# Fitting a helical minibinder to a rubrerythrin domain

A protein surface that mixes charged and nonpolar groups poses a problem of balance. A binder must cover the nonpolar patches closely without stripping water from charges that have no partner. The site considered here, on a rubrerythrin diiron-binding domain-containing protein from Flavonifractor, set several arginines among aromatic and aliphatic side chains. The binder was a three-helix design of 63 residues.

Target sequence: MQSNPNSTPSCEEAALPQVWESPLPSSMPRSAPPSTSAHVTVQGREVHDVPYLGSGSAGYAPTLQEMIEEELHDHRLYQLLSRRVPAGAGPTLAAMSADELRHARRLSTALFLITGVRYWPSVKAVPVTGAWPAALRNAFAEEQQGAAHYLSAAGEATDPALKALWEELAGDEAGHAQRLREILERF

Starting binder: MASFLQFVKDIVPSVDDVEDLLKDFEKILAFMDEHDDDDTPKHRKFLEEFYRELLKYREELEQ

A model of the two together, with the target as the first chain:
């Protein structure tokens, strides 16, 4: 007697690298106990995975929350650095700060469409230590890592809308790295 | 549903930022048109309702 549970697909979930292991945000939506399905009439059994920022992408929620936190951190970082760099570079960093806030809004909207969770965490203090050239070199490395992270996530994404969003954000992060390099070469 | 618009108003203060979100929704709807798959009509209606609320919010901001 052979029984193959055709079951479950178990791809290894592609666990993203834990390089940005941040603490879980503590949002407290009431966790109402799940109602028993006995009240779900009929049908719709297979609530199937809805694509295009729907329930099929719910597995990306922790990654999206971490990305939102990182973008908000970088928004604050560039806001602070824009006041510490030479005056000719300040506007570029302020524009990059605004870009990071835009990224956070787009990611947070995607998370809301997928899960219904309204996620907009407070930004913790962002220490900026040392002189601005060292801070910008560090930010340059982080932007390159961020671009690679978004490209890797996009390469593994099964949701086409999320893939496209992450590809666009990867391009923006690479553009930020280029601007930081240019500032460091000129000043 | 009403909570979406309030969330957006809390984090999206300007016309330009609303335009970014509108473009994201337009891309999603275009993906759905191009890949006219299965079981998405309820989700499409959901997205279209959000898109209409964003259009209304943009109009409010432009006044």
């Amino acid at each position: 007697m052979q029984s193959n549970p055709n079951s479950t697909p178990s791809c290894e979930e592609a666990a993203l690298p834990q390089v940005w292991e941040s603490p879980l945000p503590s949002s407290m939506p009431r966790s109402a106990p799940p109602s028993t399905s006995a009240h779900v009439t009929v049908q719709g059994r297979e609530v199937h995975d809805v694509p295009y920022l729907g329930s099929g992408s719910a597995g990306y929620a922790p990654t999206l929350q971490e990305m939102i936190e990182e973008e908000l951190h970088d928004h604050r970082l560039y806001q602070l650095l824009s006041r510490r760099v030479p005056a000719g570079a300040g506007p570029t960093l302020a524009a990059m700060s605004a870009d990071e806030l835009r990224h956070a809004r787009r990611l947070s909207t995607a998370l809301f469409l997928i899960t219904g969770v309204r996620y907009w965490p407070s930004v913790k203090a962002v220490p900026v230590t040392g002189a601005w050239p060292a801070a910008l070199r560090n930010a340059f490395a982080e932007e390159q890592q961020g671009a690679a992270h978004y490209l890797s996530a996009a390469g593994e994404a099964t949701d086409p809308a999320l893939k496209a969003l992450w590809e666009e954000l990867a391009g923006d992060e690479a553009g930020h790295a280029q601007r930081l390099r240019e500032i460091l070469e000129r000043f | 549903m009403a909570s979406f618009l309030q969330f957006v108003k809390d984090i999206v203060p300007s016309v330009d930022d609303v335009e970014d979100l509108l473009k994201d929704f337009e891309k999603i709807l275009a993906f759905m048109d191009e890949h006219d798959d299965d079981d998405t009509p309820k989700h499409r209606k959901f997205l279209e309702e959000f898109y209409r609320e964003l259009l209304k919010y943009r109009e409010e901001l432009e006044q």

All structures and binding effects described here were computed rather than measured. Each mutant was built from and compared with the parent, meaning the best design up to that point. Mutations were always in the binder.

## Mutant 1

Asp39 to Ala shortened a helix 3 residue that had only grazed target His48. The mutant was predicted to bind more tightly and became the parent. In a shifted pose, Ala39 rested against target Tyr52, whose ring probably suited a methyl group better than a carboxylate.

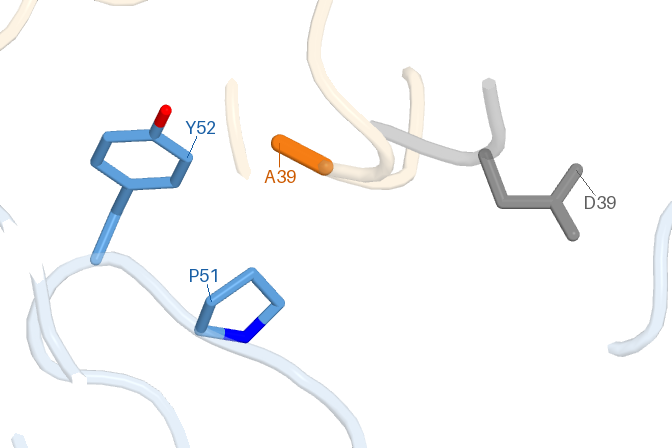
Asp39 to Ala near target Pro51 and Tyr52, with the old binder overlaid on the new pose, the old side chain gray, the new orange and target residues blue. Throughout, dashed lines are the polar contacts of just the one model drawn; the text goes by what most predictions agree on, which may be fewer bonds.

## Mutant 2

Ile11 to Val trimmed a helix 1 residue that touched target Trp120 and made a backbone hydrogen bond to target Arg105. The mutation strongly disfavored predicted binding. Both interactions survived a shift in pose, so the contacts did not explain the loss.

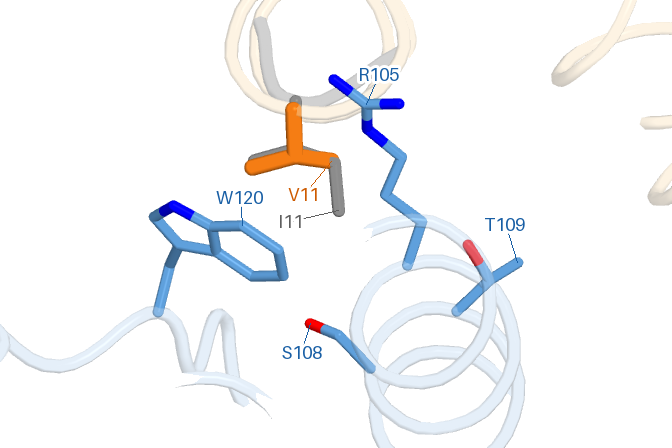
Ile11 to Val beside target Arg105 and Trp120.

## Mutant 3

Asp20 to Leu accompanied His43 to Arg. Asp20, in helix 2, had formed a salt bridge with target Arg102. His43, in helix 3, had touched target Val50 and Tyr52 and hydrogen-bonded to the backbone of Pro51 and Tyr52.

What the pair did was reduce predicted binding sharply. Leu20 lay against target Arg102, whose salt bridge passed to binder Asp17, while Arg43 bonded to the target backbone at Leu53 and Leu113. Losing the aspartate may have been costly, but neither mutation was tested alone.

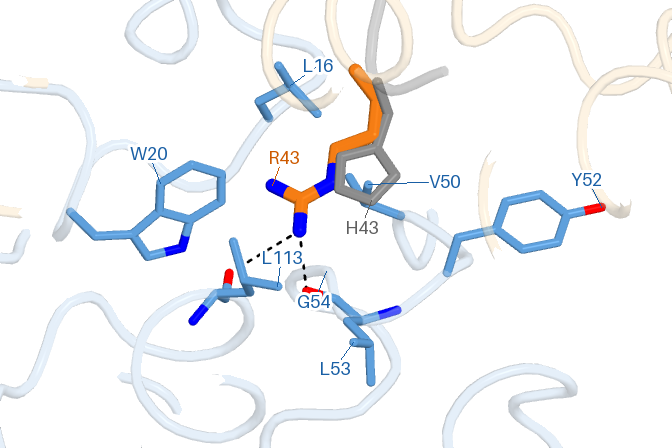
His43 to Arg among target Val50, Tyr52, Leu53 and Leu113.

## Mutant 4

Asp17 to Glu and Asp20 to Asn altered the helix 2 partners of target Arg105 and Arg102, respectively. Predicted affinity fell steeply, and no reliable pose emerged. Lengthening one acid and neutralizing the other may have spoiled their match to the arginines.

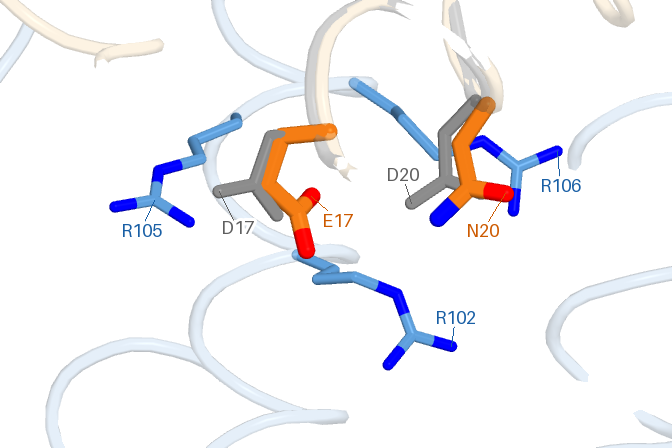
Asp17 to Glu and Asp20 to Asn, overlaid on the parent's pose near target Arg102, Arg105 and Arg106.

## Mutant 5

Met32 to Ala cut back a helix 2 side chain resting on target Tyr52. Modelled binding was much weaker than the parent's. Ala32 still reached the tyrosine in an altered pose, but presumably covered its ring less fully.

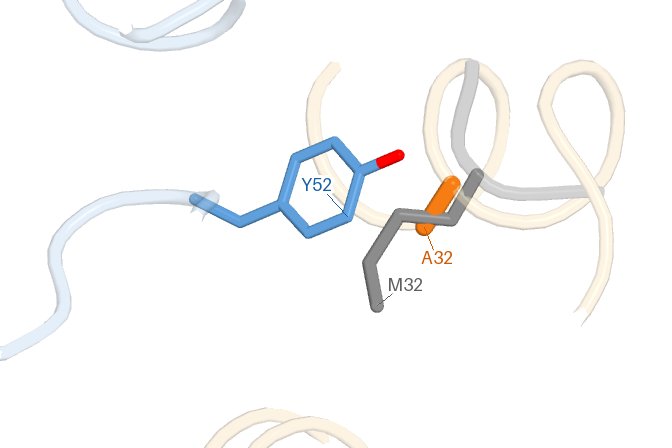
Met32 to Ala beside target Tyr52.

## Mutant 6

Asp16 to Glu, Leu21 to Ile and Met32 to Ala all lay in helix 2. Asp16 had lacked a steady partner, Leu21 had touched target Arg106 and Thr109, and Met32 had met target Tyr52.

The combination strongly disfavored computed binding. Glu16 merely brushed target Arg102, Ile21 scarcely reached target Thr109, and binder His43 lost its bond to target Pro51. Ala32, already harmful alone, could have accounted for much of the decline.

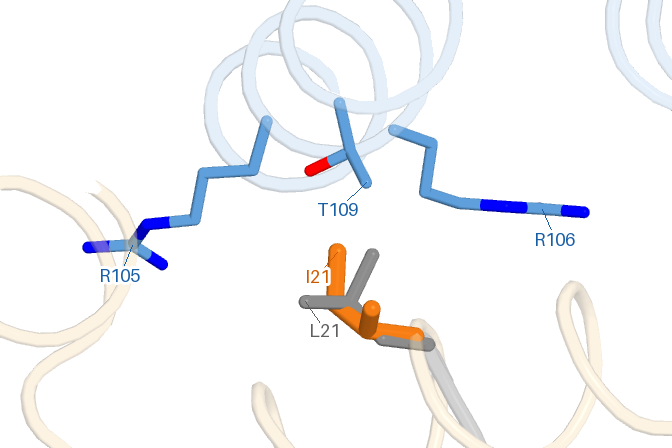
Leu21 to Ile near target Arg105, Arg106 and Thr109.

## Mutant 7

Asp20 to Leu and Leu21 to Ile changed the partners of target Arg102, Arg106 and Thr109, while Lys23 to Arg changed an unengaged helix 2 position. Their net effect was to reduce predicted binding.

Leu20 and Ile21 both packed against the target. Arg23 paired with target Glu168 but also approached target Arg106, so repulsion and the missing Asp20 salt bridge may have outweighed the gain.

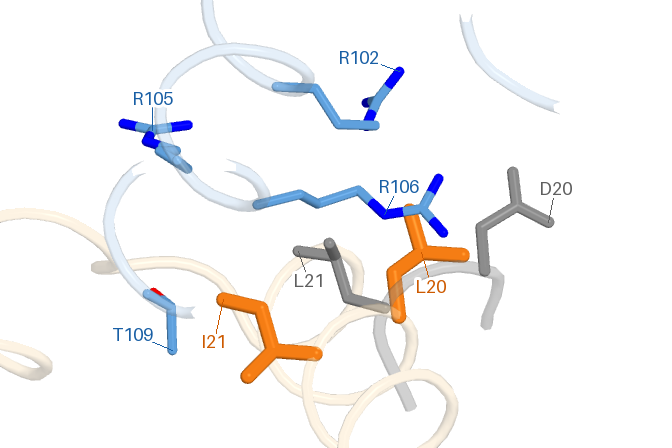
Leu21 to Ile and Asp20 to Leu facing target Arg102, Arg106 and Thr109.

## Mutant 8

Gln6 to Glu and Asp37 to Ser accompanied Ile11 to Val, next to target Arg105 and Trp120. Gln6, in helix 1, had made no lasting contact, and loop residue Asp37 had grazed target Tyr52.

Expected affinity dropped greatly. Val11 kept its Trp120 contact but lost the backbone hydrogen bond, Glu6 hardly reached target Arg118, and Ser37 had no partner. Apparently nothing offset the valine's cost.

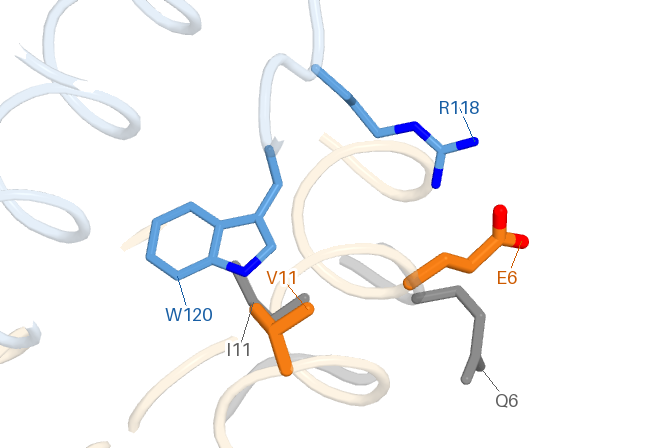
Ile11 to Val and Gln6 to Glu near target Arg118 and Trp120, with the old binder overlaid on the new pose.

## Mutant 9

Ile11 to Trp, Leu21 to Tyr and Asp37 to Ile were combined. On the target, Ile11 had met Arg105 and Trp120, Leu21 had met Arg106 and Thr109, and Asp37 had skimmed Tyr52. Binding was predicted to be far looser, with no dependable pose. The two aromatic rings may have crowded the target helix.

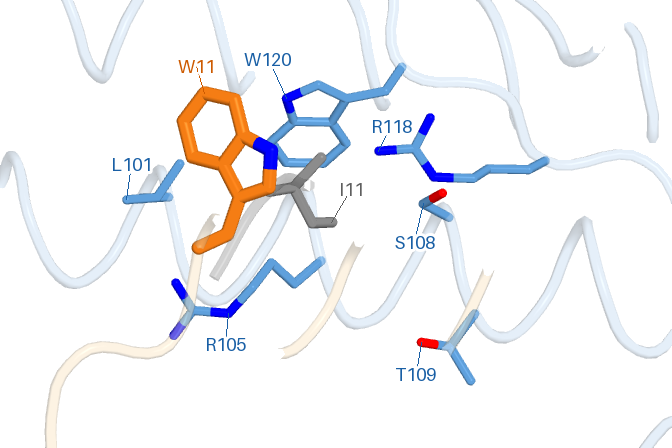
Ile11 to Trp among target Arg105, Ser108, Arg118 and Trp120.

## Mutant 10

Lys27 to Leu removed a helix 2 salt bridge to target Glu168, Met32 to Phe changed a partner of target Tyr52, and Lys42 to Met replaced an unengaged helix 3 residue. Together they heavily disfavored modelled binding.

Leu27 only grazed target Ala164, Phe32 stayed on the tyrosine, and Met42 found no partner. Binder Ile28 and His43 lost contacts with target Ala161 and Pro51, respectively, which plausibly compounded the missing charge pair.

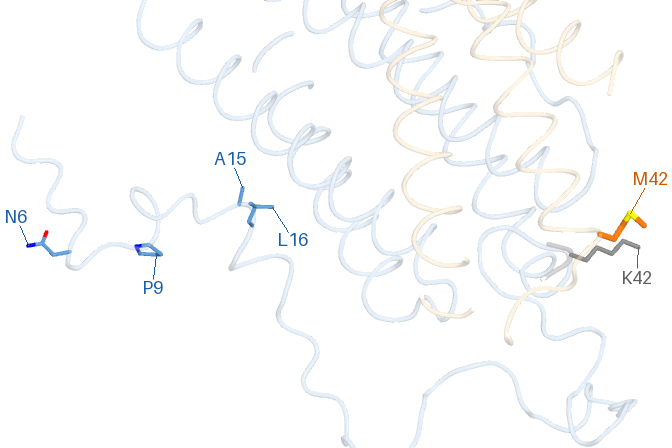
Lys42 to Met with target Asn6, Pro9, Ala15 and Leu16.

## Mutant 11

Asp24 to Ala and Ile28 to Ala, in helix 2, joined Ala39 to Tyr. Asp24 had paired with target Arg106 while lying near Glu168. Ile28 had touched target Tyr52, Leu53 and Ala161, and Ala39 had shared that tyrosine.

These mutations greatly reduced expected binding and left the pose uncertain. Lost charge pairing, lost packing and added bulk could each have contributed.

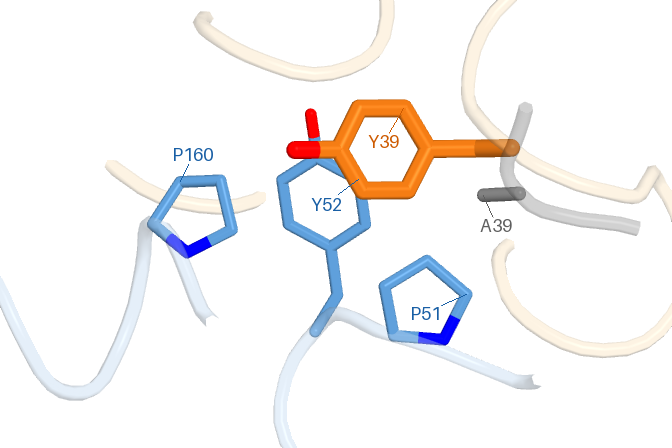
Ala39 to Tyr, overlaid on the parent's pose near target Pro51, Tyr52 and Pro160.

## Mutant 12

Asp24 to Gln neutralized the partner of target Arg106, Lys42 to Val changed a free position, and Phe46 to Ala removed a helix 3 ring from target Leu113. Computed affinity fell sharply, and the binder could not be placed reliably. Besides the lost salt bridge, removing the ring may have loosened both the interface and the helical bundle.

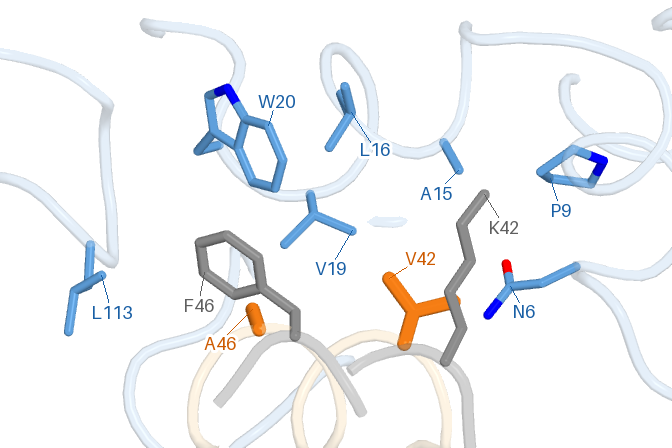
Phe46 to Ala and Lys42 to Val, overlaid on the parent's pose near target Leu16, Trp20 and Leu113.

## Mutant 13

Phe50 to Glu put a charge where helix 3 had packed against target Leu113. The mutant was predicted to bind more loosely. Glu50 made no stable contact, and binder His43 lost its bond to target Pro51. A carboxylate was probably a poor neighbor for leucine.

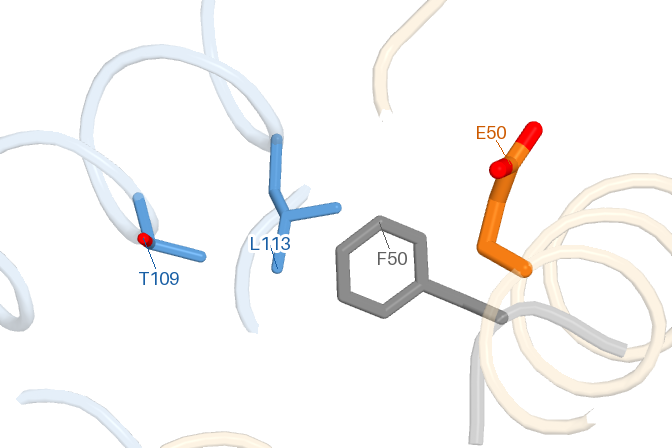
Phe50 to Glu near target Thr109 and Leu113.

## Mutant 14

Phe4 to Tyr, Ile11 to Lys and Met32 to Gln added polarity to residues lying against target Phe112, Trp120 and Tyr52, respectively. The set strongly disfavored predicted binding and gave no trustworthy pose. Burying polar groups was a likely cost, and Lys11 may also have repelled target Arg105.

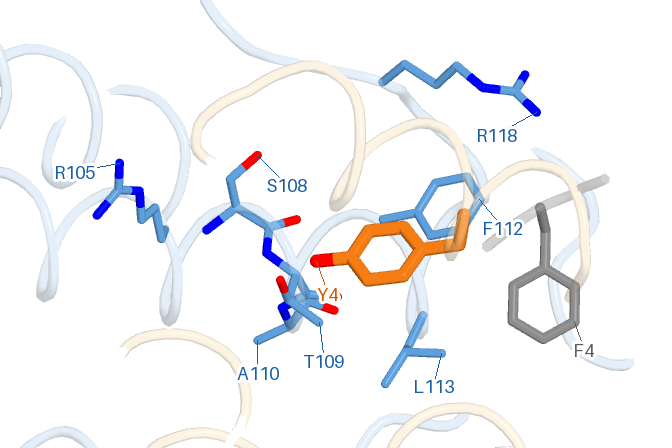
Phe4 to Tyr, overlaid on the parent's pose near target Thr109, Phe112 and Leu113.

## Mutant 15

Asp37 to Glu changed a marginal contact with target Tyr52, and His43 to Tyr replaced the residue bonded to the target backbone at Pro51 and Tyr52. The result was a large reduction in modelled binding.

Glu37 was unengaged, while Tyr43 touched target Val47 and bonded to the backbone of Leu53. Binder Phe7, Pro13 and Ile28 each lost packing, suggesting that the larger ring had displaced the binder.

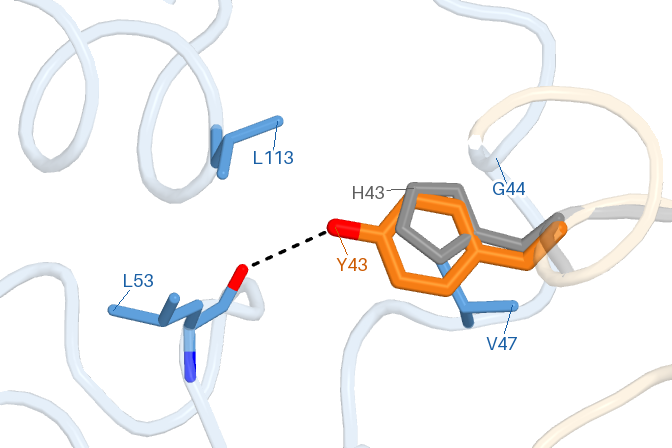
His43 to Tyr near target Val47 and Leu53, with the old binder overlaid on the new pose.

## Mutant 16

Phe7 to Ile removed a helix 1 ring from target Phe112 and Arg118, and Leu47 to Lys charged a helix 3 position that had skimmed target Tyr52. Predicted affinity fell far below the parent's, with no credible pose. Lost aromatic packing or a disturbed binder core could have been responsible.

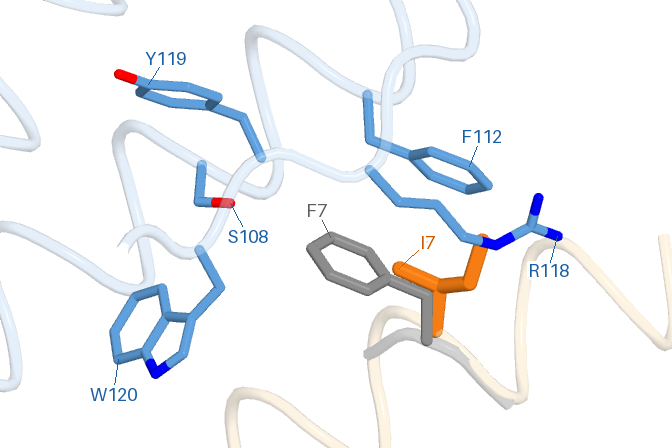
Phe7 to Ile, overlaid on the parent's pose near target Ser108, Phe112 and Arg118.

## Mutant 17

Ala2 to Ile enlarged an unengaged residue near the amino terminus, and His43 to Arg again changed the partner of target Val50, Pro51 and Tyr52. Binding was predicted to be tighter, and this mutant became the parent.

Ile2 packed against target Phe112 and Arg118. Arg43 retained target Val50 and bonded to the backbone of Tyr52 and Leu53. Because Arg43 had also appeared in the much weaker mutant 3, its value remained uncertain, and the new isoleucine packing may have supplied the gain.

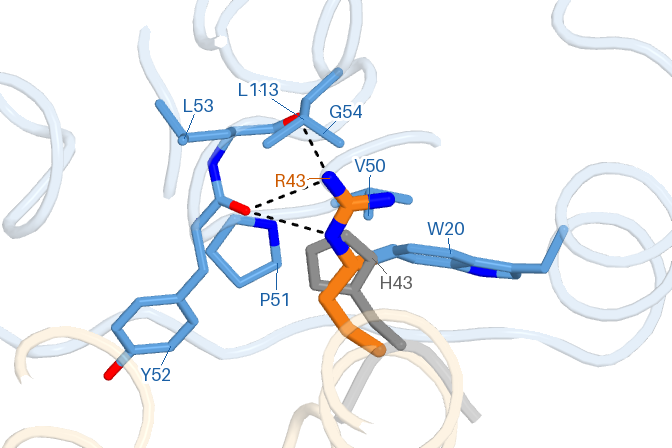
His43 to Arg beside target Val50, Pro51, Tyr52 and Leu53, with the old binder overlaid on the new pose.

## Mutant 18

Ile11 to Val, beside target Arg105 and Trp120, joined two loop mutations, Val12 to Ile and Asp38 to Pro. Val12 had only brushed Arg105, and Asp38 had lacked a partner. The combination favored predicted binding and was kept.

Val11 preserved both interactions, and Ile12 now packed against target Arg105. The larger neighbor may have compensated for the smaller valine, while Pro38, which made no steady contact, may have stiffened its loop. Neither effect was isolated.

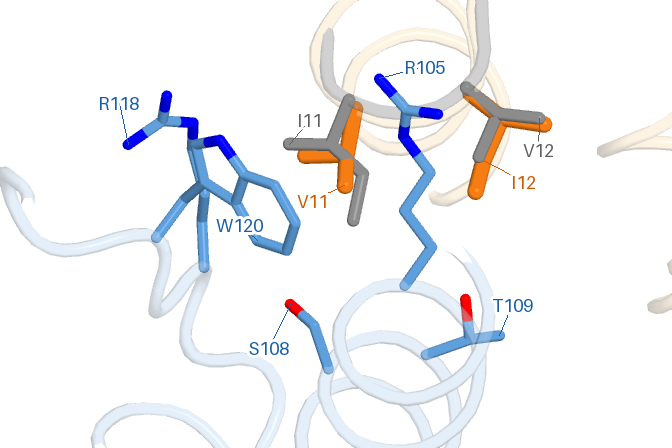
Ile11 to Val and Val12 to Ile near target Arg105 and Trp120, with the old binder overlaid on the new pose.

## The resulting design

Mutant 18 was the best overall, with a confidently modelled interface and far better predicted binding than the start. It carried Ala2 to Ile, Ile11 to Val, Val12 to Ile, Asp38 to Pro, Asp39 to Ala and His43 to Arg.

Final binder: MISFLQFVKDVIPSVDDVEDLLKDFEKILAFMDEHDDPATPKRRKFLEEFYRELLKYREELEQ

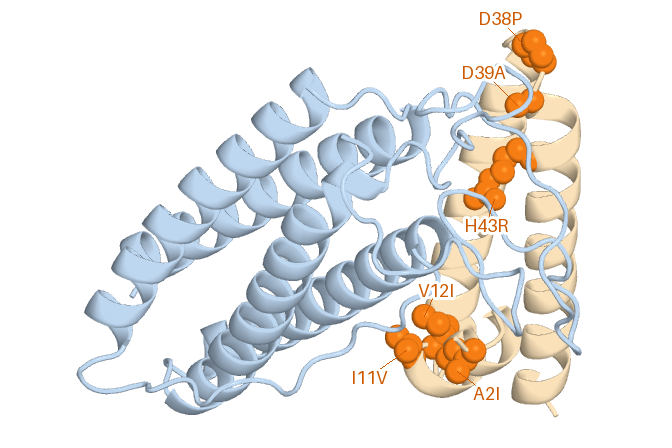
The final complex, with the target pale blue, the binder pale orange and side chains differing from the start as orange spheres.

## What the target asked of a binder

The predictions favored aspartates at binder positions 17, 20 and 24, facing target Arg105, Arg102 and Arg106, with binder Lys27 opposite target Glu168. They also favored nonpolar cover: binder Ile2, Phe4 and Phe7 around target Phe112, Leu21 against target Thr109, Phe25 and Phe50 on target Leu113, and Ile28, Phe31 and Met32 around target Tyr52.

Along the target loop from Val50 to Leu53, the preferred designs had a small, uncharged alanine at binder position 39 and histidine or arginine at 43 to hydrogen-bond to the backbone. Binder positions 11 and 12 suited aliphatic side chains, although Val11 succeeded only alongside Ile12 and Pro38 in the later parent.

Single mutations argued against shortening Met32 or making position 50 acidic. Combined mutations argued, less directly, against neutralizing the three aspartates, removing the rings at 7 and 46, or placing large aromatic side chains at 11, 21, 39 and 43.